# Side-chain swaps in a nanobody designed against a TerB family protein

The starting design is a 113-residue nanobody (VHH) modelled against a mostly helical surface of a TerB family tellurite resistance protein from Gammaproteobacteria.

Target sequence, possibly a single domain: MTEKEYAIHMIRWINKLGLPDIEPAKRAFFMAKSFWKEGNTENFEAIKNELWLWVDNNGGPRITSERDMVIVRMIMCVASEDVTEVRDMGFFEDLLVSLGFSYDEAYEGTE

Starting nanobody: EVQLVESGGGVVQPGGSLRLSCVASRISVSLSVMAWYRQTPGNQRDWLATIFTRGHTKYADSVKGRFTVSRDNAKNTVYLQMNSLRPEDTALYYCRDMYGPYWGQGTLVTVSS

Predicted structure:
């Protein structure tokens, strides 16, 4: 998968799972779609900082049993100008597995 | 606060081996996703290897077959075993806790004859 194809793949997964009712997460996801699907310029630094603040204020980064927390972390993967690291590492797929998907389901279509 | 302390870097000849350690505090490495990165001067940090909470591992193509990531839960420590080292492996090596914004301070590896 190219970088753009992988980012769109992540966006499709997040749409399927549903956005949490968390304002900075919704805005970050909108910015990610704007950048990857529409080709607009976006700066993700500030929104990522807002998301980390939300994470810290809502139980911290270790709450992987919470569906909304996992989806926020998934949004953070695609709210970036460069998704090469996430793609190569498989971190997004591991987040899907933590939601109960199999590895085969999580990696489907990534080649 | 979470702290990650890397150690085990040093000077080694090409073809040699080193084992890097990352000791964590205030988190359990068995409940986190831990990764190794390296950085050469003037470049961004490059991802090398990851050990996931469930124990499976992934590697960057540049180090696959030469580097092995592992952990010792009793010591709360993550390791990077580096074999068949090359001059291009010379870098500052960092460990990272992927569930937070936490990085270690780095340990320097120099591969030279």
């Amino acid at each position: 998968m190219t970088e753009k194809e992988y980012a769109i793949h992540m966006i499709r997964w997040i749409n399927k799972l549903g956005l949490p009712d968390i304002e900075p997460a919704k805005r970050a996801f909108f910015m990610a779609k704007s950048f990857w699907k529409e080709g607009n310029t976006e700066n993700f630094e500030a929104i990522k900082n807002e998301l980390w603040l939300w994470v810290d204020n809502n139980g911290g980064p270790r709450i992987t049993s919470e569906r909304d927390m996992v989806i926020v972390r998934m949004i953070m993967c695609v709210a970036s100008e460069d998704v090469t690291e996430v793609r190569d590492m498989g971190f997004f797929e591991d987040l899907l597995v933590s939601l109960g998907f199999s590895y085969d389901e999580a990696y489907e279509g990534t080649e | 606060e979470v702290q990650l302390v890397e150690s085990g870097g040093g000077v080694v000849q090409p073809g040699g081996s080193l084992r890097l350690s990352c000791v964590a505090s205030r988190i359990s490495v068995s409940l986190s996703v831990m990764a190794w990165y390296r950085q050469t001067p003037g470049n961004q940090r490059d991802w090398l290897a990851t050990i996931f909470t469930r124990g499976h591992t992934k590697y960057a193509d540049s180090v696959k077959g030469r580097f092995t990531v592992s952990r010792d839960n009793a010591k709360n420590t993550v390791y990077l075993q580096m074999n068949s080292l090359r001059p291009e492996d010379t870098a500052l090596y960092y460990c990272r806790d992927m569930y937070g914004p936490y990085w270690g301070q780095g340990t320097l590896v120099t591969v030279s004859s």

Numbering runs sequentially along each chain rather than by an antibody scheme. The nanobody's CDR3 lies against target Trp52, Arg62, Thr64, Arg73, Met89 and Phe91, and CDR1 also touches Arg62 and Phe91. CDR2 meets target Met89, Asp94 and Tyr103. Binder Tyr37 and Arg96 engage target Glu85, while framework Trp47 covers target Asp88 and Met89.

All structures and binding effects described here come from computation, not experiment. Each round alters the parent sequence, meaning the best design so far.

## 1. Y102V

Binder Tyr102, in CDR3, only grazes target Arg62. Swapping it for valine is expected to make little difference, and the parent sequence stands. Valine finds no lasting contact, suggesting that the ring contributes little.

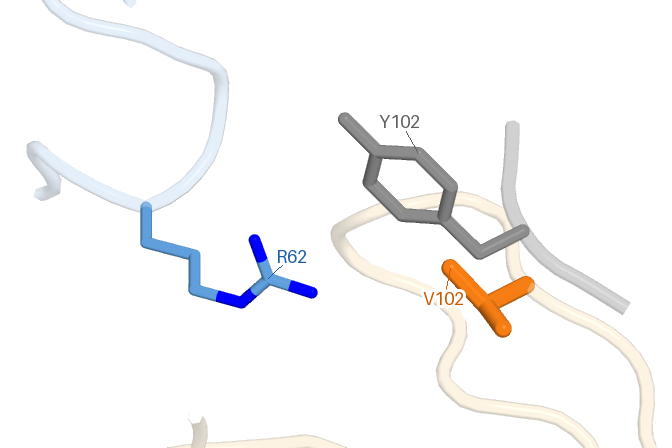
Y102V beside target Arg62, with the old side chain in gray, the new one in orange and the target in blue. The close-ups each come from a single predicted structure, whose polar contacts are dashed; some don't hold up in repeat predictions, and the text doesn't count them.

## 2. D97E

This swap lengthens binder Asp97, which forms a salt bridge with target Arg62. It is expected to hurt and is dropped. The variant cannot be placed reliably on the target, but since the charge is unchanged, the acid's reach may matter.

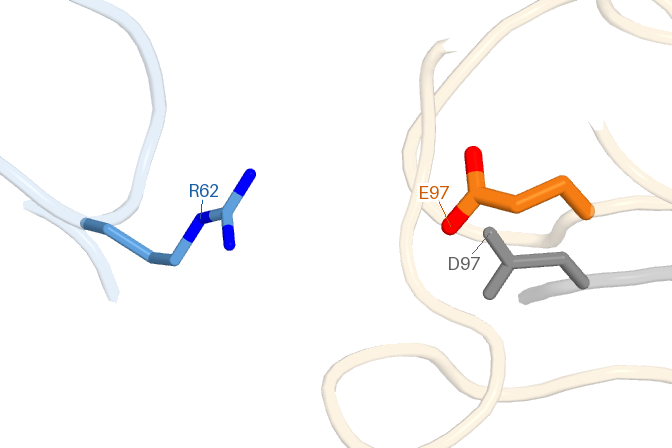
D97E with target Arg62.

## 3. Y99W

Binder Tyr99 lies against target Arg62, Thr64, Arg73 and Phe91, with a backbone hydrogen bond to Arg62. Tryptophan here is expected to hurt, so tyrosine stays. No dependable model of the complex emerges; the double ring may be too bulky.

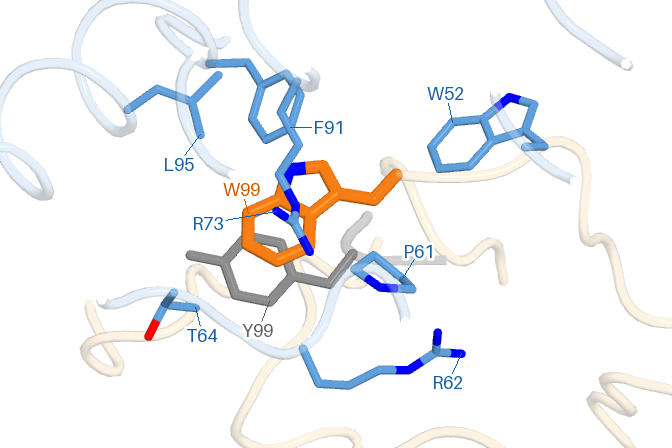
Y99W among target residues including Arg62, Thr64, Arg73 and Phe91.

## 4. F52Y

In CDR2, binder Phe52 rests against target Asp94. Adding a hydroxyl is expected to hurt, and the swap is discarded. The binding geometry is uncertain, though burying a polar group at the ring's tip could be costly.

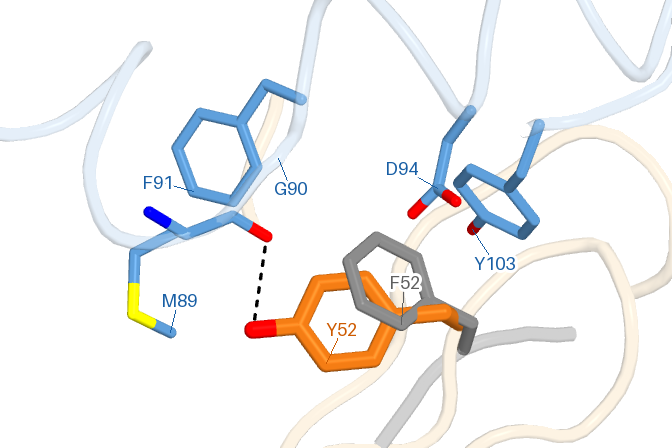
F52Y with target Met89, Gly90, Phe91, Asp94 and Tyr103.

## 5. H56F and Y99F

Phenylalanine replaces both binder His56, which brushes target Asp94 and Tyr103, and binder Tyr99, which contacts target Arg62, Thr64, Arg73 and Phe91. The pair is expected to hurt, and neither is kept. The complex is poorly defined, and this round cannot apportion the loss.

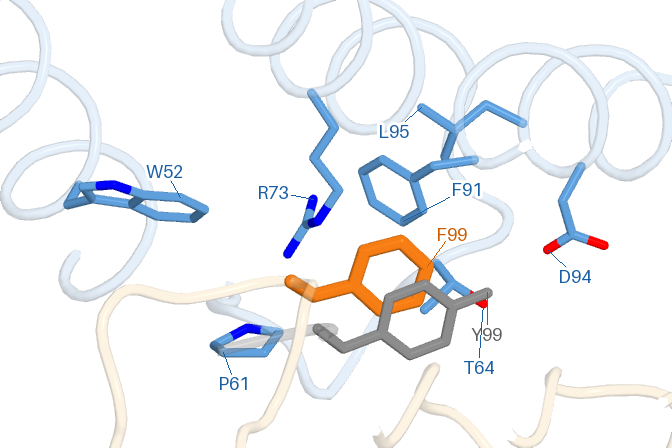
Y99F near target Thr64, Arg73, Phe91 and Asp94.

## 6. R54N

Binder Arg54 makes a salt bridge to target Asp94 and a hydrogen bond to Tyr103. The shorter, neutral asparagine is expected to help and enters the parent sequence. It keeps the bond to Tyr103, while binder Lys58 gains one to the backbone of target Asp88. The salt bridge appears dispensable, perhaps because immobilizing a long side chain offsets its benefit.

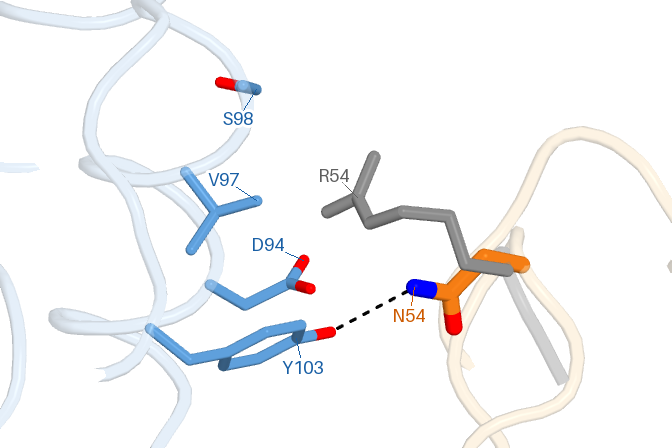
R54N with target Asp94, Val97, Ser98 and Tyr103.

## 7. Y99F

This round removes only the hydroxyl of binder Tyr99, which sits among target Arg62, Thr64, Arg73 and Phe91. The swap is expected to hurt badly and is rejected. Although no trustworthy structure shows why, the result points to a polar role for the hydroxyl.

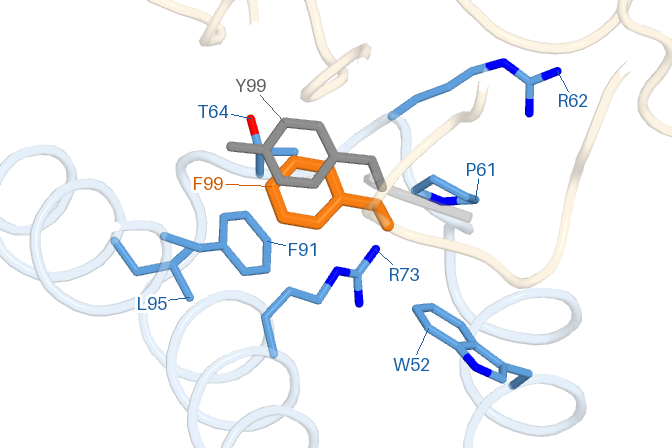
Y99F beside target Arg62, Thr64, Arg73 and Phe91.

## 8. V33T and N54K

Binder Val33, touching target Phe91, becomes threonine, and binder Asn54, hydrogen-bonded to target Tyr103, becomes lysine. Together they are expected to help greatly, and both are carried forward.

Thr33 still meets Phe91, and Lys54 lies against target Val97. Elsewhere, binder Leu31 gains a backbone hydrogen bond to target Thr64, and binder Tyr99 reaches target Leu95. Threonine adds a hydroxyl within valine's shape, while lysine offers a hydrocarbon stem for packing. Either or both could explain the gain.

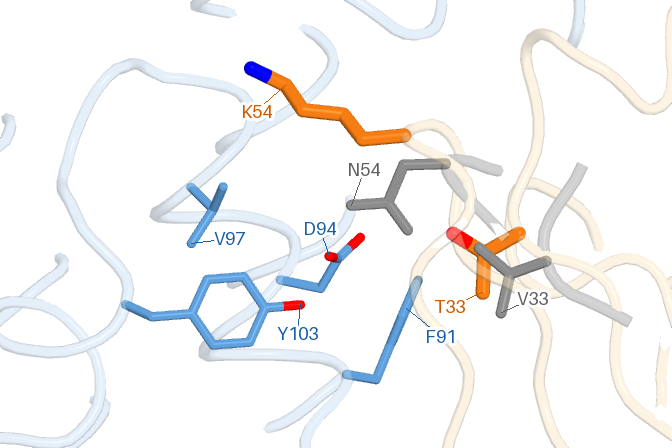
V33T and N54K with target Phe91, Asp94, Val97 and Tyr103.

## 9. Y99L

Binder Tyr99 now contacts target Thr64, Arg73, Phe91 and Leu95, with a backbone hydrogen bond to Arg73. Leucine is expected to hurt severely and is not adopted. Its placement is unresolved, but it probably cannot replace either the flat ring or the hydroxyl.

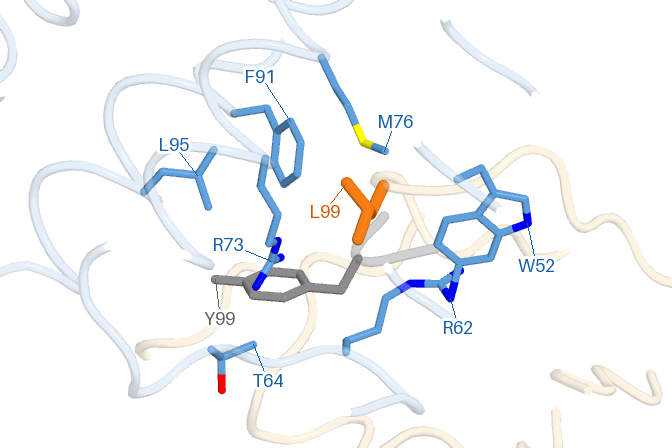
Y99L near target Thr64, Arg73, Phe91 and Leu95.

## 10. F52L

In the current parent sequence, binder Phe52 covers target Met89, Gly90, Phe91 and Asp94. A swap to leucine is expected to help and is retained. Leu52 touches target Gly90, Asp94 and Tyr103. Binder Thr53 gains hydrogen bonds to Asp94, and binder Thr50 one to the Met89 backbone, although Leu31 loses its bond to target Thr64. The smaller side chain may let CDR2 settle closer.

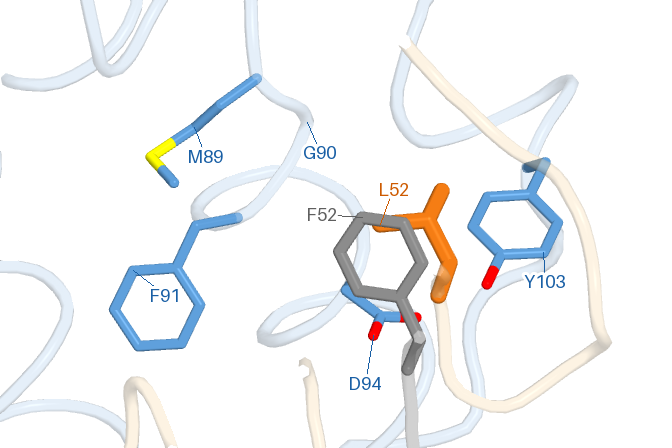
F52L with target Met89, Gly90, Phe91, Asp94 and Tyr103.

## 11. S32E

Binder Ser32, in CDR1, has no persistent target partner. Glutamate is expected to hurt considerably, so serine remains. Glu32 does form a salt bridge with target Arg62, but binder Tyr99 loses its packing against target Arg73. These contacts do not readily explain so large a loss.

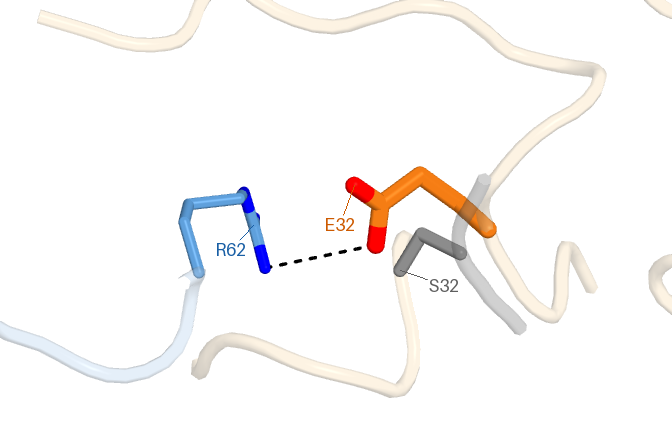
S32E with target Arg62.

## 12. L52V

Binder Leu52 spans target Gly90, Asp94 and Tyr103. Shortening it to valine is expected to hurt sharply, leaving the parent sequence unchanged. Of those partners, Val52 keeps only Asp94, and binder Lys54 also loses touch with Tyr103. Valine seems too short to fill the space.

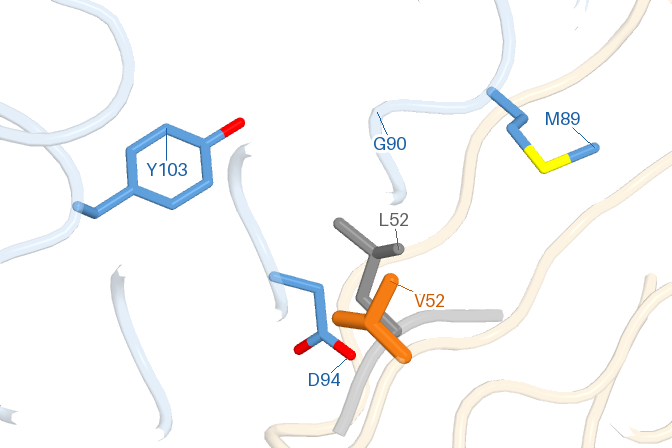
L52V with target Met89, Gly90, Asp94 and Tyr103.

## 13. P101D

Binder Pro101, in CDR3, leans on target Trp52. Aspartate is expected to help, and it joins the parent sequence. The Trp52 contact persists, and binder Arg96 regains a salt bridge to target Glu85, though Tyr99 stops packing against target Arg73. The benefit may be indirect, with the loop adjusting once proline's constraint is lifted.

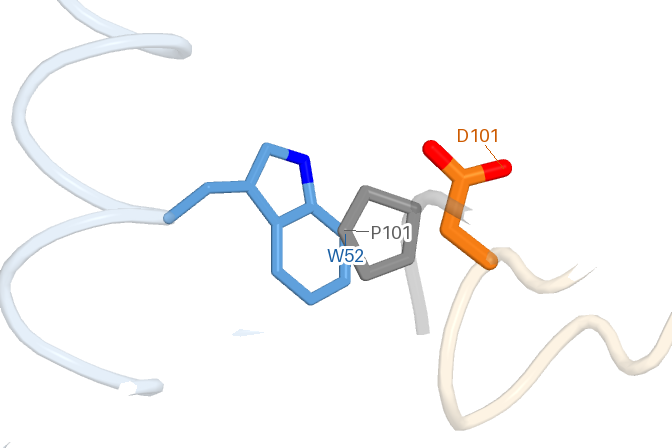
P101D with target Trp52.

## 14. L52K

Lysine replaces binder Leu52, which now rests on target Asp94 and Tyr103. The swap is expected to hurt greatly and is set aside. Lys52 keeps both contacts and hydrogen-bonds to target Tyr107 and the Gly90 backbone, while binder Lys58 loses its bond to Tyr107. The new bonds may not repay the cost of stripping water from a charged group.

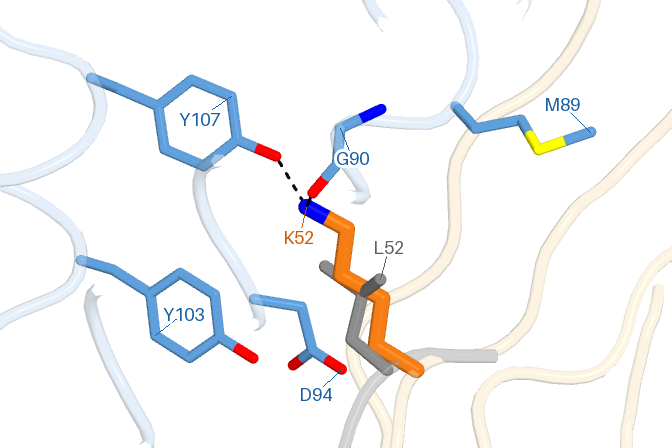
L52K near target Gly90, Asp94, Tyr103 and Tyr107.

## 15. T33I

Binder Thr33 touches target Phe91 and by now also hydrogen-bonds to Asp94. Isoleucine is expected to hurt substantially, so threonine is kept. Ile33 contacts both residues but cannot form that bond, and binder Thr53 no longer packs against Asp94. A larger, nonpolar group probably suits this carboxylate poorly.

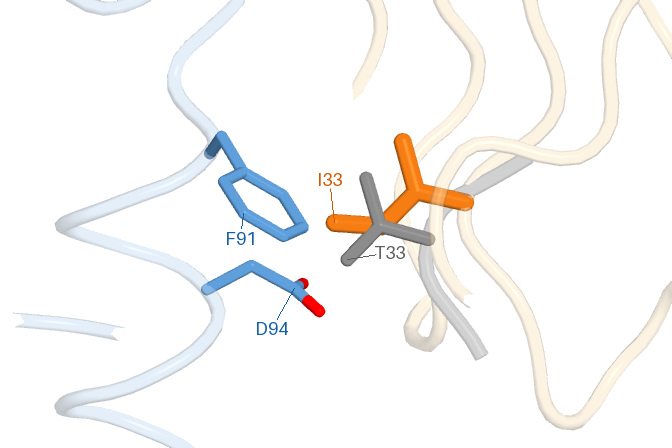
T33I with target Phe91 and Asp94.

## 16. R26K

Binder Arg26 makes no sustained contact with the target. Lysine is expected to be roughly neutral and is not taken up. It likewise finds no partner, consistent with a peripheral position, although some contacts rearrange elsewhere.

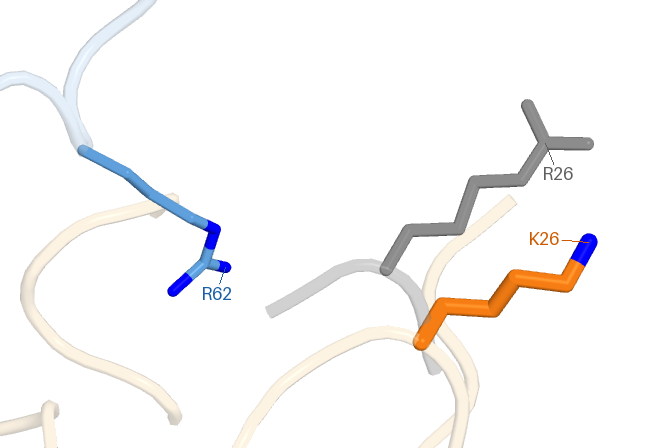
R26K with target Arg62.

## 17. M98Q and Y102N

Binder Met98, lying against target Met89 and Phe91, becomes glutamine, while binder Tyr102, without a stable partner, becomes asparagine. The combination is expected to hurt heavily and is rejected. The nanobody shifts, Gln98 retains only Phe91, and binder Tyr37 loses target Glu85. Polarity on a hydrophobic patch is a plausible cause, but neither swap is tested alone.

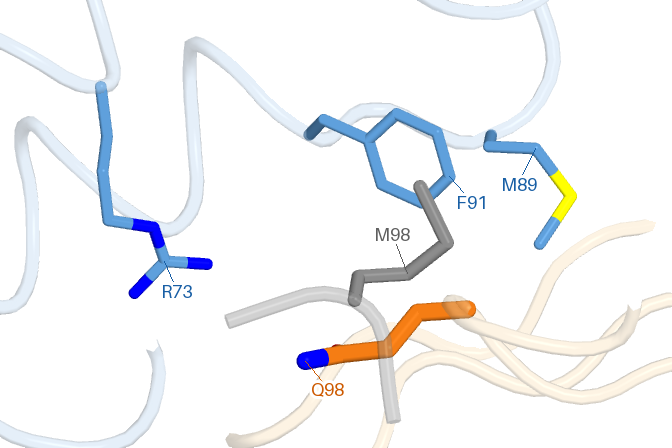
M98Q with target Arg73, Met89 and Phe91.

## The resulting design and what the target favors

The best design overall is: EVQLVESGGGVVQPGGSLRLSCVASRISVSLSTMAWYRQTPGNQRDWLATILTKGHTKYADSVKGRFTVSRDNAKNTVYLQMNSLRPEDTALYYCRDMYGDYWGQGTLVTVSS

It carries V33T, F52L, R54K (by way of asparagine) and P101D. Together these swaps are expected to help greatly relative to the start, and the interface is predicted with confidence.

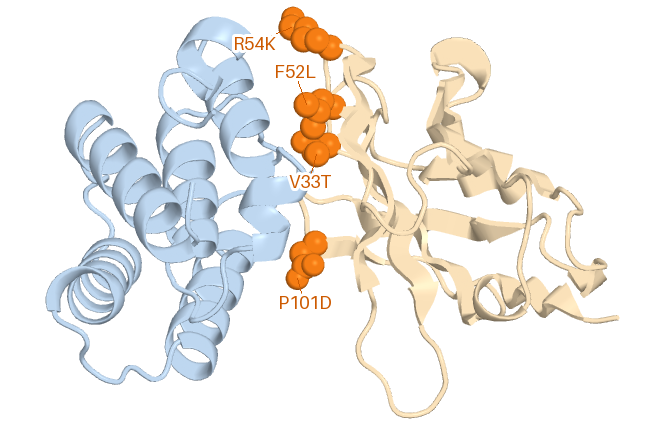
The final complex, with the target in pale blue, the binder in pale orange and side chains that differ from the start as orange spheres.

The predictions favor a binder that covers target Met89 and Phe91 with largely hydrophobic side chains, here Trp47, Met98 and Tyr99, and gives the nearby acids polar partners. Target Glu85 pairs with binder Tyr37 and Arg96. Target Asp94 hydrogen-bonds to binder Thr33 and Thr53 and, through its backbone, to Tyr99.

On the binder, they favor tyrosine at position 99, a small hydroxyl-bearing residue at 33 and a medium-sized nonpolar one at 52. Aspartate is preferred to glutamate at 97 and to proline at 101. Lysine at 54 fits against target Val97 and Tyr103, though its separate contribution is unknown.

The predictions argue against replacing Tyr99, putting a short or charged side chain at 52, or introducing isoleucine at 33 or glutamate at 32. Less certainly, they disfavor a polar residue at 98. An added salt bridge or hydrogen bond does not by itself signal better predicted binding to this surface.